Scientist: The target is a bacterial type II toxin-antitoxin system RelE/ParE family toxin: MKVSYSKAFIKAIEKLSIDQKDTVSKIINQVKKAAVLSDIHNCRKLTAYKNVYRIRIGNYMAIFLFIILKDTVYFQYFLPRGEAYNKEYLKNIK

The starting minibinder is: GDNEIYENDKGMVQYVADERPKLFKKALKRARKYGIKTTEDFLDFVEENEQNPDGLQLFLKALGYQ

Colleague: All the structures and binding outcomes we discuss are computed predictions, not measurements.

Scientist: Does the binder replacement M12→V retain, exceed or fall short of the starting design's binding?

Colleague: It is predicted to fall far short. M12, in the binder's first helix, rests against target Y5, I10 and I13. With valine, the binder has no reliable placement. The shorter, branched side chain probably cannot fill that hydrophobic patch, and it also suits a helix less well. The starting design stays as the parent.

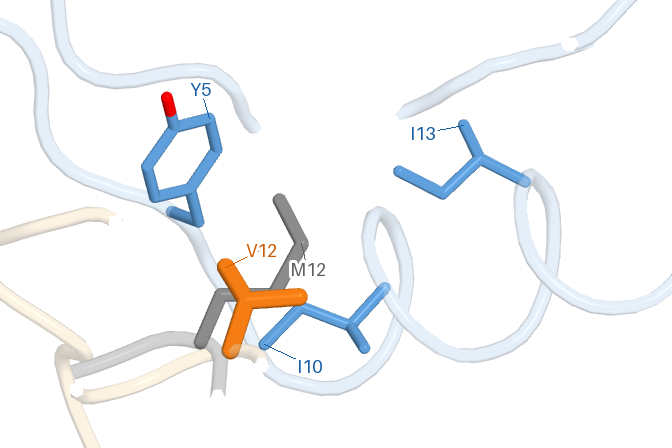
M12→V beside target Y5, I10 and I13, with the old side chain gray, the new one orange and target residues blue. Throughout, dashed lines are the polar contacts of just the one model drawn; the text goes by what most predictions agree on, which may be fewer bonds.

Scientist: Does R20→K represent an improvement?

Colleague: No, predicted binding is about the same. At this loop position, both side chains lie against target E14 and form a salt bridge with it, so either positive charge seems to serve. Binder K61 also picks up contacts with target I18 and D22, without a clear benefit. The parent keeps R20.

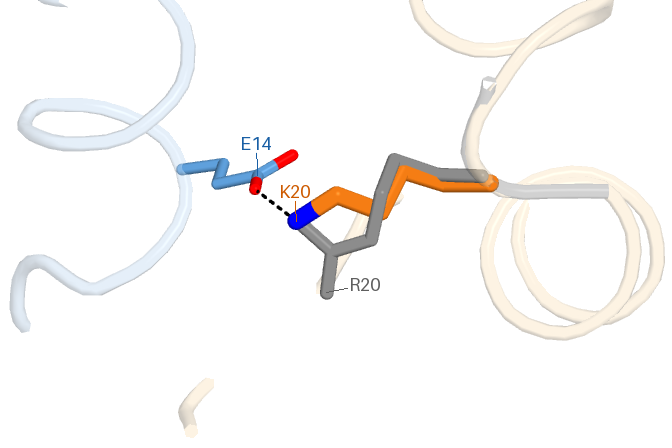
R20→K beside target E14.

Scientist: Does I5→M enhance binding?

Colleague: Yes, it greatly enhances predicted binding. In the binder's strand, I5 contacts only target Y74, whereas methionine reaches target S4, Y5 and S6 as well. Its longer, flexible side chain may fit better across the target's strand. This mutant becomes the parent.

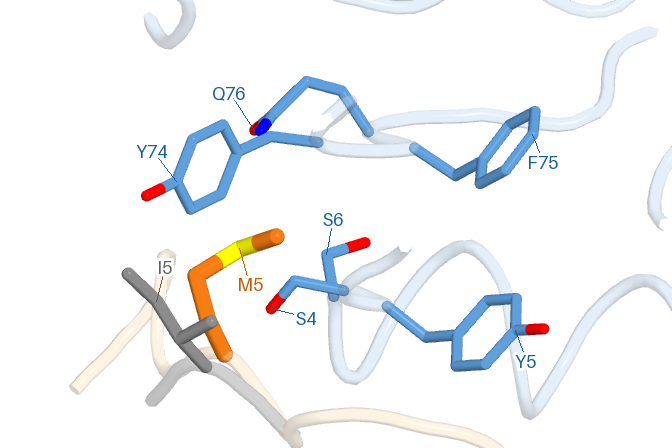
I5→M with target S4, Y5, S6 and Y74.

Scientist: Would swapping the parent for E4→K/Y6→K/D9→H/Y15→E improve our hit?

Colleague: No, it's a large predicted setback, with no dependable bound arrangement. In the parent, binder E4 and Y6 make backbone hydrogen bonds with target K7 and Y5, respectively. Binder Y6 and Y15 cover target K7 and I10, while binder D9 hydrogen-bonds to target Y5 and pairs with target K32. Losing both rings and the acid could undo much of this, but no single replacement can be blamed.

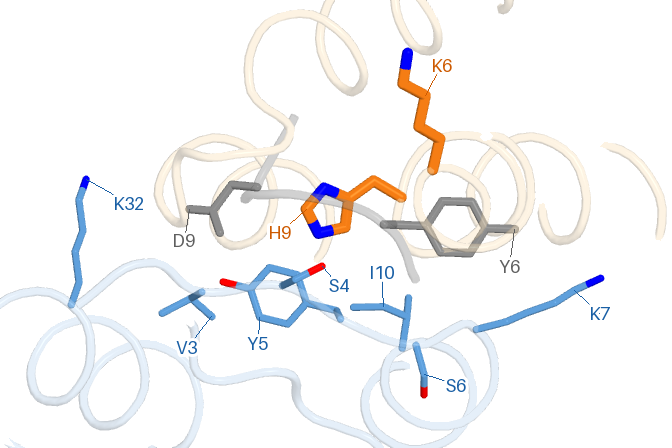
Y6→K and D9→H with target Y5, K7, I10 and K32.

Scientist: Would P53→D hurt how this binder sticks?

Colleague: Yes, it's predicted to hurt. P53, in the binder's fourth helix, sits against target N29. Aspartate hydrogen-bonds to that residue and adds a salt bridge with target K33. Nearby, binder Q57 loses its packing against target D22, and binder L60 trades a backbone hydrogen bond to target K21 for contact with target S25. The new polar bonds may not repay those shifts.

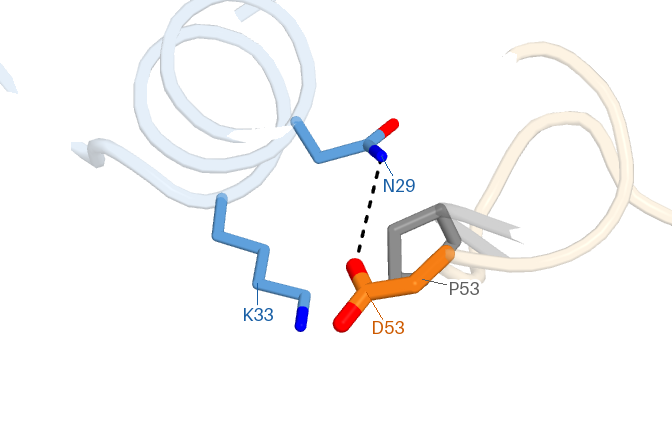
P53→D beside target N29 and K33.

Scientist: Does E7→V/N8→R/V16→H/Y65→K match, beat or trail the parent?

Colleague: It trails far behind in predicted binding, and no convincing complex emerges. Binder N8 originally shares a backbone hydrogen bond with target V3. The others only graze the target: E7 at target V3 and S4, V16 at target I10 and E14, and Y65 at target E14. Those contacts don't reveal which replacement matters.

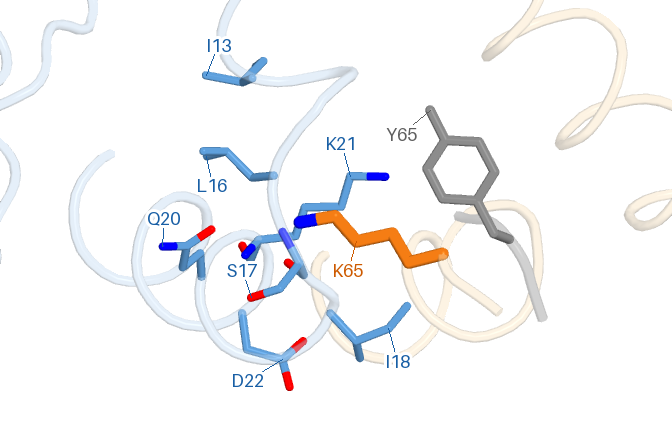
Y65→K laid onto the parent's pose, near target I13, I18 and K21.

Scientist: Is E7→T on its own an improvement?

Colleague: No, it's a large predicted regression. Both side chains at this strand position just brush target V3 and S4. Binder M5 loses contact with target Y5 and S6, while binder Y6 gains packing against target Y5. The strand may settle differently, but the contacts hardly explain so large a loss.

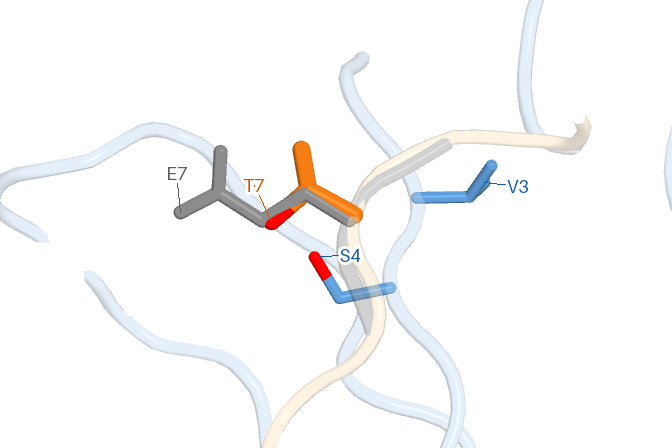
E7→T beside target V3 and S4.

Scientist: Does D9→R strengthen binding?

Colleague: No, it sharply reduces predicted binding, leaving the binder's position uncertain. From the first helix, D9 hydrogen-bonds to target Y5 and forms a salt bridge with target K32. Arginine would put a bulky positive group beside that lysine, probably spoiling both interactions.

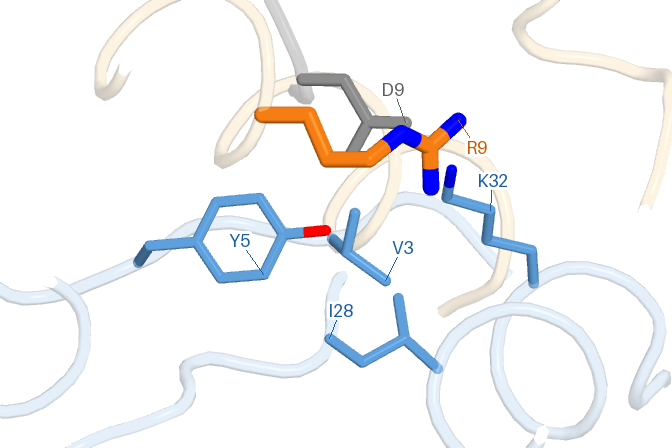
D9→R laid onto the parent's pose, with target V3, Y5, I28 and K32.

Scientist: Would moving to E4→D/Q51→E/P53→T/L56→N give us a better binder?

Colleague: No, a major setback is predicted. Binder position 4 loses its backbone bond to target K7, and position 51 loses its faint contacts. T53 stays against target N29 and adds a backbone hydrogen bond. L56, which lies on target S25 and I28, becomes an asparagine that only hydrogen-bonds to that serine. Binder M5 and M12 also lose some packing. Reduced hydrophobic contact is a plausible cause, though the replacements aren't separated.

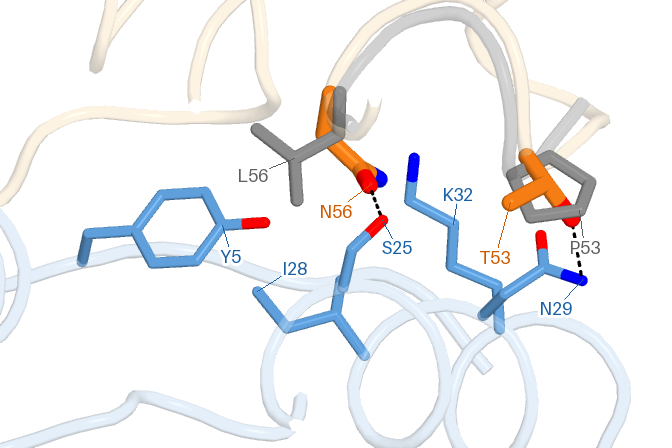
L56→N and P53→T with target S25, I28 and N29.

Scientist: Would V16→F/N52→T/K61→R/G64→S weaken the binder's hold?

Colleague: No, it's predicted to help, actually. In the first helix, F16 settles onto target I10 and E14, which valine scarcely reaches. In the fourth, R61 exchanges lysine's contact with target I18 for a salt bridge with target D22. Loop residue S64 meets target I18 and hydrogen-bonds to target K21, which glycine only skims. Position 52 remains marginal, and binder Q57 and L60 lose hydrogen bonds. The gain belongs to the set, and all four replacements enter the new parent.

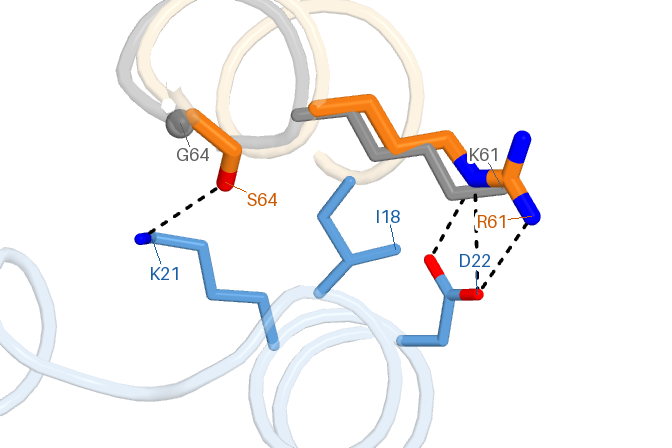
G64→S and K61→R with target I18, K21 and D22.

Scientist: Does M5→I/N8→S/E48→K/T52→N retain, exceed or fall short of that parent's binding?

Colleague: It is predicted to roughly retain it, so the parent stays. Isoleucine keeps contact with target Y74 but loses target S4. S8 preserves the backbone bond to target V3, and binder positions 48 and 52 have little or no contact either way. Given methionine's earlier advantage, this is surprising. That advantage may depend on the surrounding sequence, or the other replacements may compensate.

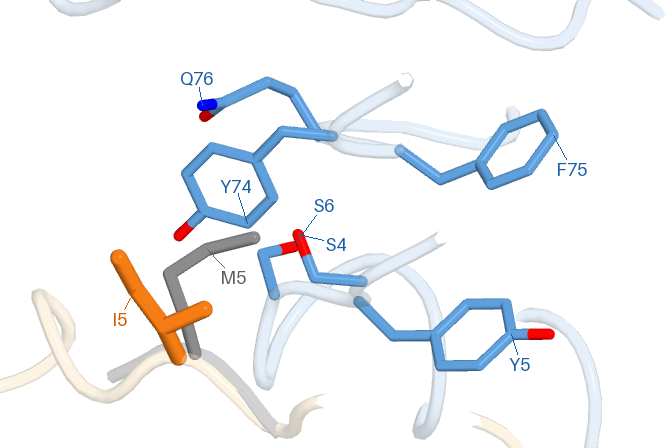
M5→I with target S4, Y5, S6 and Y74.

Scientist: Does N8→D/T52→N/R61→K/S64→G improve on the parent?

Colleague: No, the prediction is a steep regression. Reverting binder positions 61 and 64 removes the salt bridge to target D22, the packing against target I18 and the hydrogen bond to target K21. Position 52 stays peripheral. Those losses could explain the drop, but D8 may contribute through its new charge, even though its backbone still bonds to target V3.

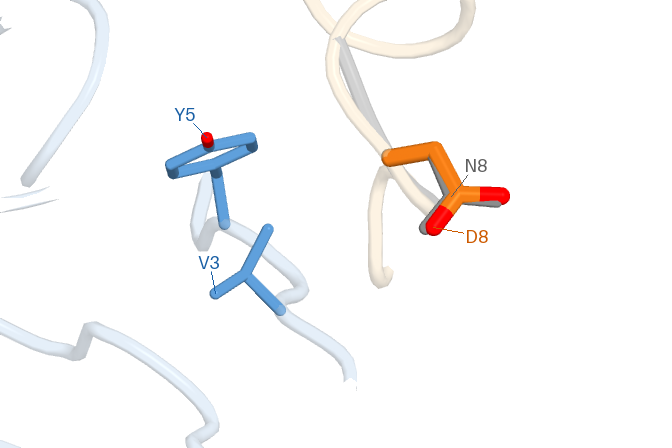
N8→D beside target V3 and Y5.

Scientist: Does N8→S alone enhance binding?

Colleague: No, modelled binding is essentially unaltered. This loop residue holds target V3 through its backbone, which serine can do as well as asparagine. Binder D2 gains backbone bonds to target K7 and A8, with no evident payoff. The parent keeps N8.

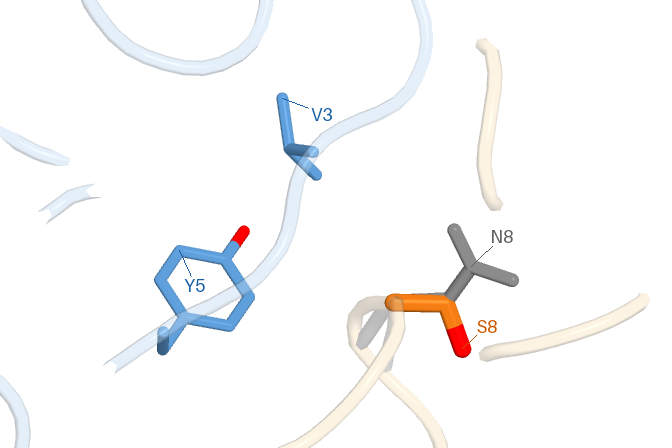
N8→S beside target V3 and Y5.

Scientist: Would trading the parent for G1→R/E7→H/D9→N/L56→R improve our hit?

Colleague: No, it's a severe predicted setback, without a trustworthy bound structure. Binder G1 has no stable contact and E7 very little, though position 7 has already proved sensitive. N9 removes the charge that pairs with target K32, and R56 puts a charge where leucine covers target I28. Several of these could contribute.

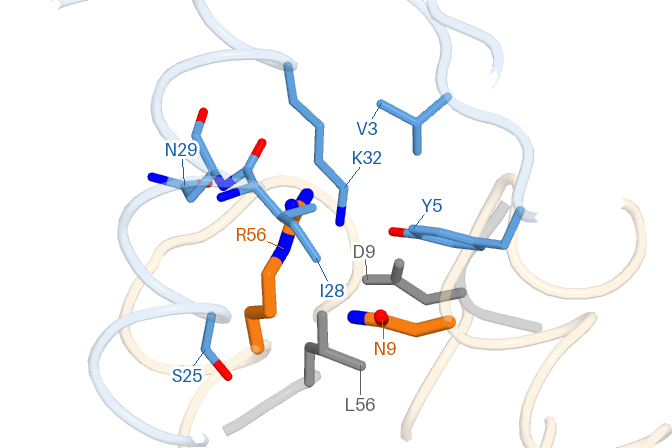
D9→N and L56→R laid onto the parent's pose, with target Y5, S25, I28 and K32.

Scientist: Would Y6→S hurt binding?

Colleague: Yes, it's predicted to hurt badly. Serine keeps the strand's backbone bond with target Y5 but loses the ring's packing against target K7 and I10. New contacts from binder Q51, L56 and R61 don't make up the difference. Strand pairing alone appears insufficient here.

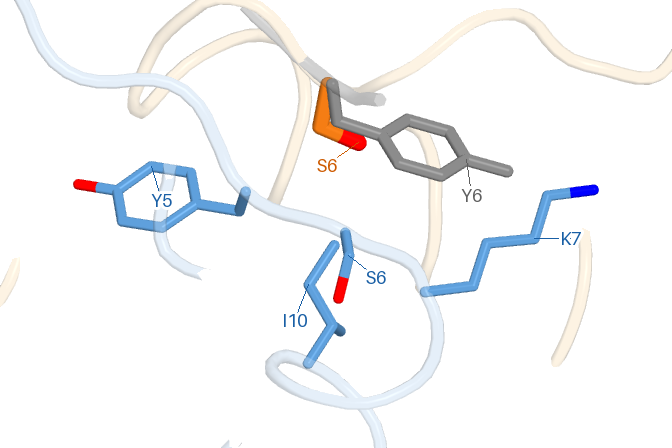
Y6→S with target Y5, S6, K7 and I10.

Scientist: Does D9→E equal, surpass or fall below the parent?

Colleague: Its predicted binding falls far below. Glutamate keeps the salt bridge with target K32 and lies against that lysine, but the hydrogen bond to target Y5 disappears. Binder Q51 and P53 gain contacts without rescuing it. Since the charge is unchanged, aspartate's shorter reach is probably what lets it engage both partners.

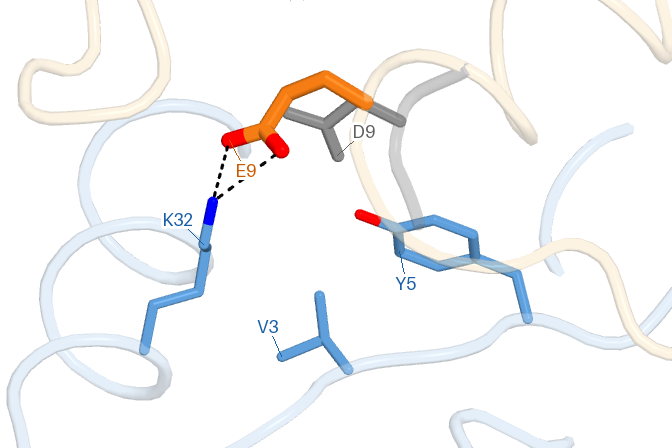
D9→E with target V3, Y5 and K32.

Scientist: Is N8→D/E50→D/L60→F/R61→Q an improvement?

Colleague: No, it's a large computed regression. Loop residue D50 keeps its backbone bond to target K32 but loses the salt bridge, and Q61 gives up the bridge to target D22. F60 contacts target I13 and K21 as leucine does, D8 still bonds to target V3, and binder L23 loses contact with target E14. The missing charge pairs are plausible causes, although neither is isolated.

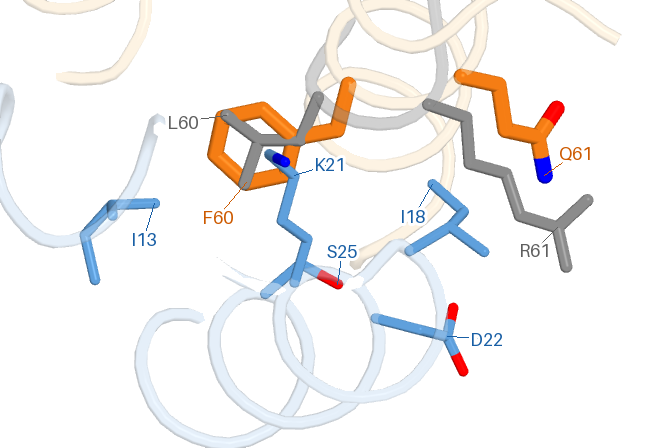
L60→F and R61→Q with target I13, I18, K21 and D22.

Scientist: Which design is best overall?

Colleague: The one carrying I5→M/V16→F/N52→T/K61→R/G64→S. It is predicted to bind far better than the start, with a confidently modelled interface: GDNEMYENDKGMVQYFADERPKLFKKALKRARKYGIKTTEDFLDFVEENEQTPDGLQLFLRALSYQ

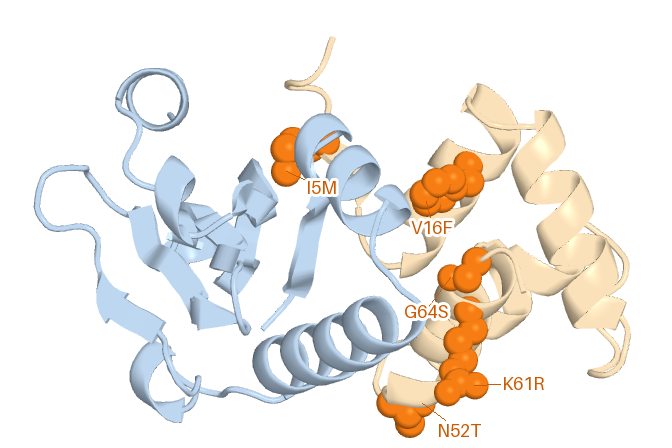
The final complex, with the target pale blue, the binder pale orange and side chains that differ from the start as orange spheres.

Scientist: So what does this target want from a binder?

Colleague: The predictions favor backbone pairing with target V3 and Y5, supported by large side chains around target I10. Single replacements argue most clearly for an aromatic tyrosine at binder position 6, a long hydrophobic methionine at 12, and aspartate at 9 to engage both target Y5 and K32. Methionine is favored at 5, though isoleucine does as well in one combination. Glutamate at 7 and proline at 53 are worth keeping, while 8 accepts asparagine or serine, and 20 arginine or lysine.

With less certainty, grouped replacements favor binder Y15 and F16 over target I10, binder L56 against target I28, and binder S64 beside target I18 and K21. They also favor salt bridges from binder E50 to target K32 and from binder R61 to target D22.

The predictions discourage shrinking binder positions 6 or 12, and lengthening the acid at 9 or reversing its charge. Polar residues at 56 and aspartate at 8 are suspect, but appear only alongside other replacements. An added hydrogen bond or salt bridge does not by itself mean better predicted binding.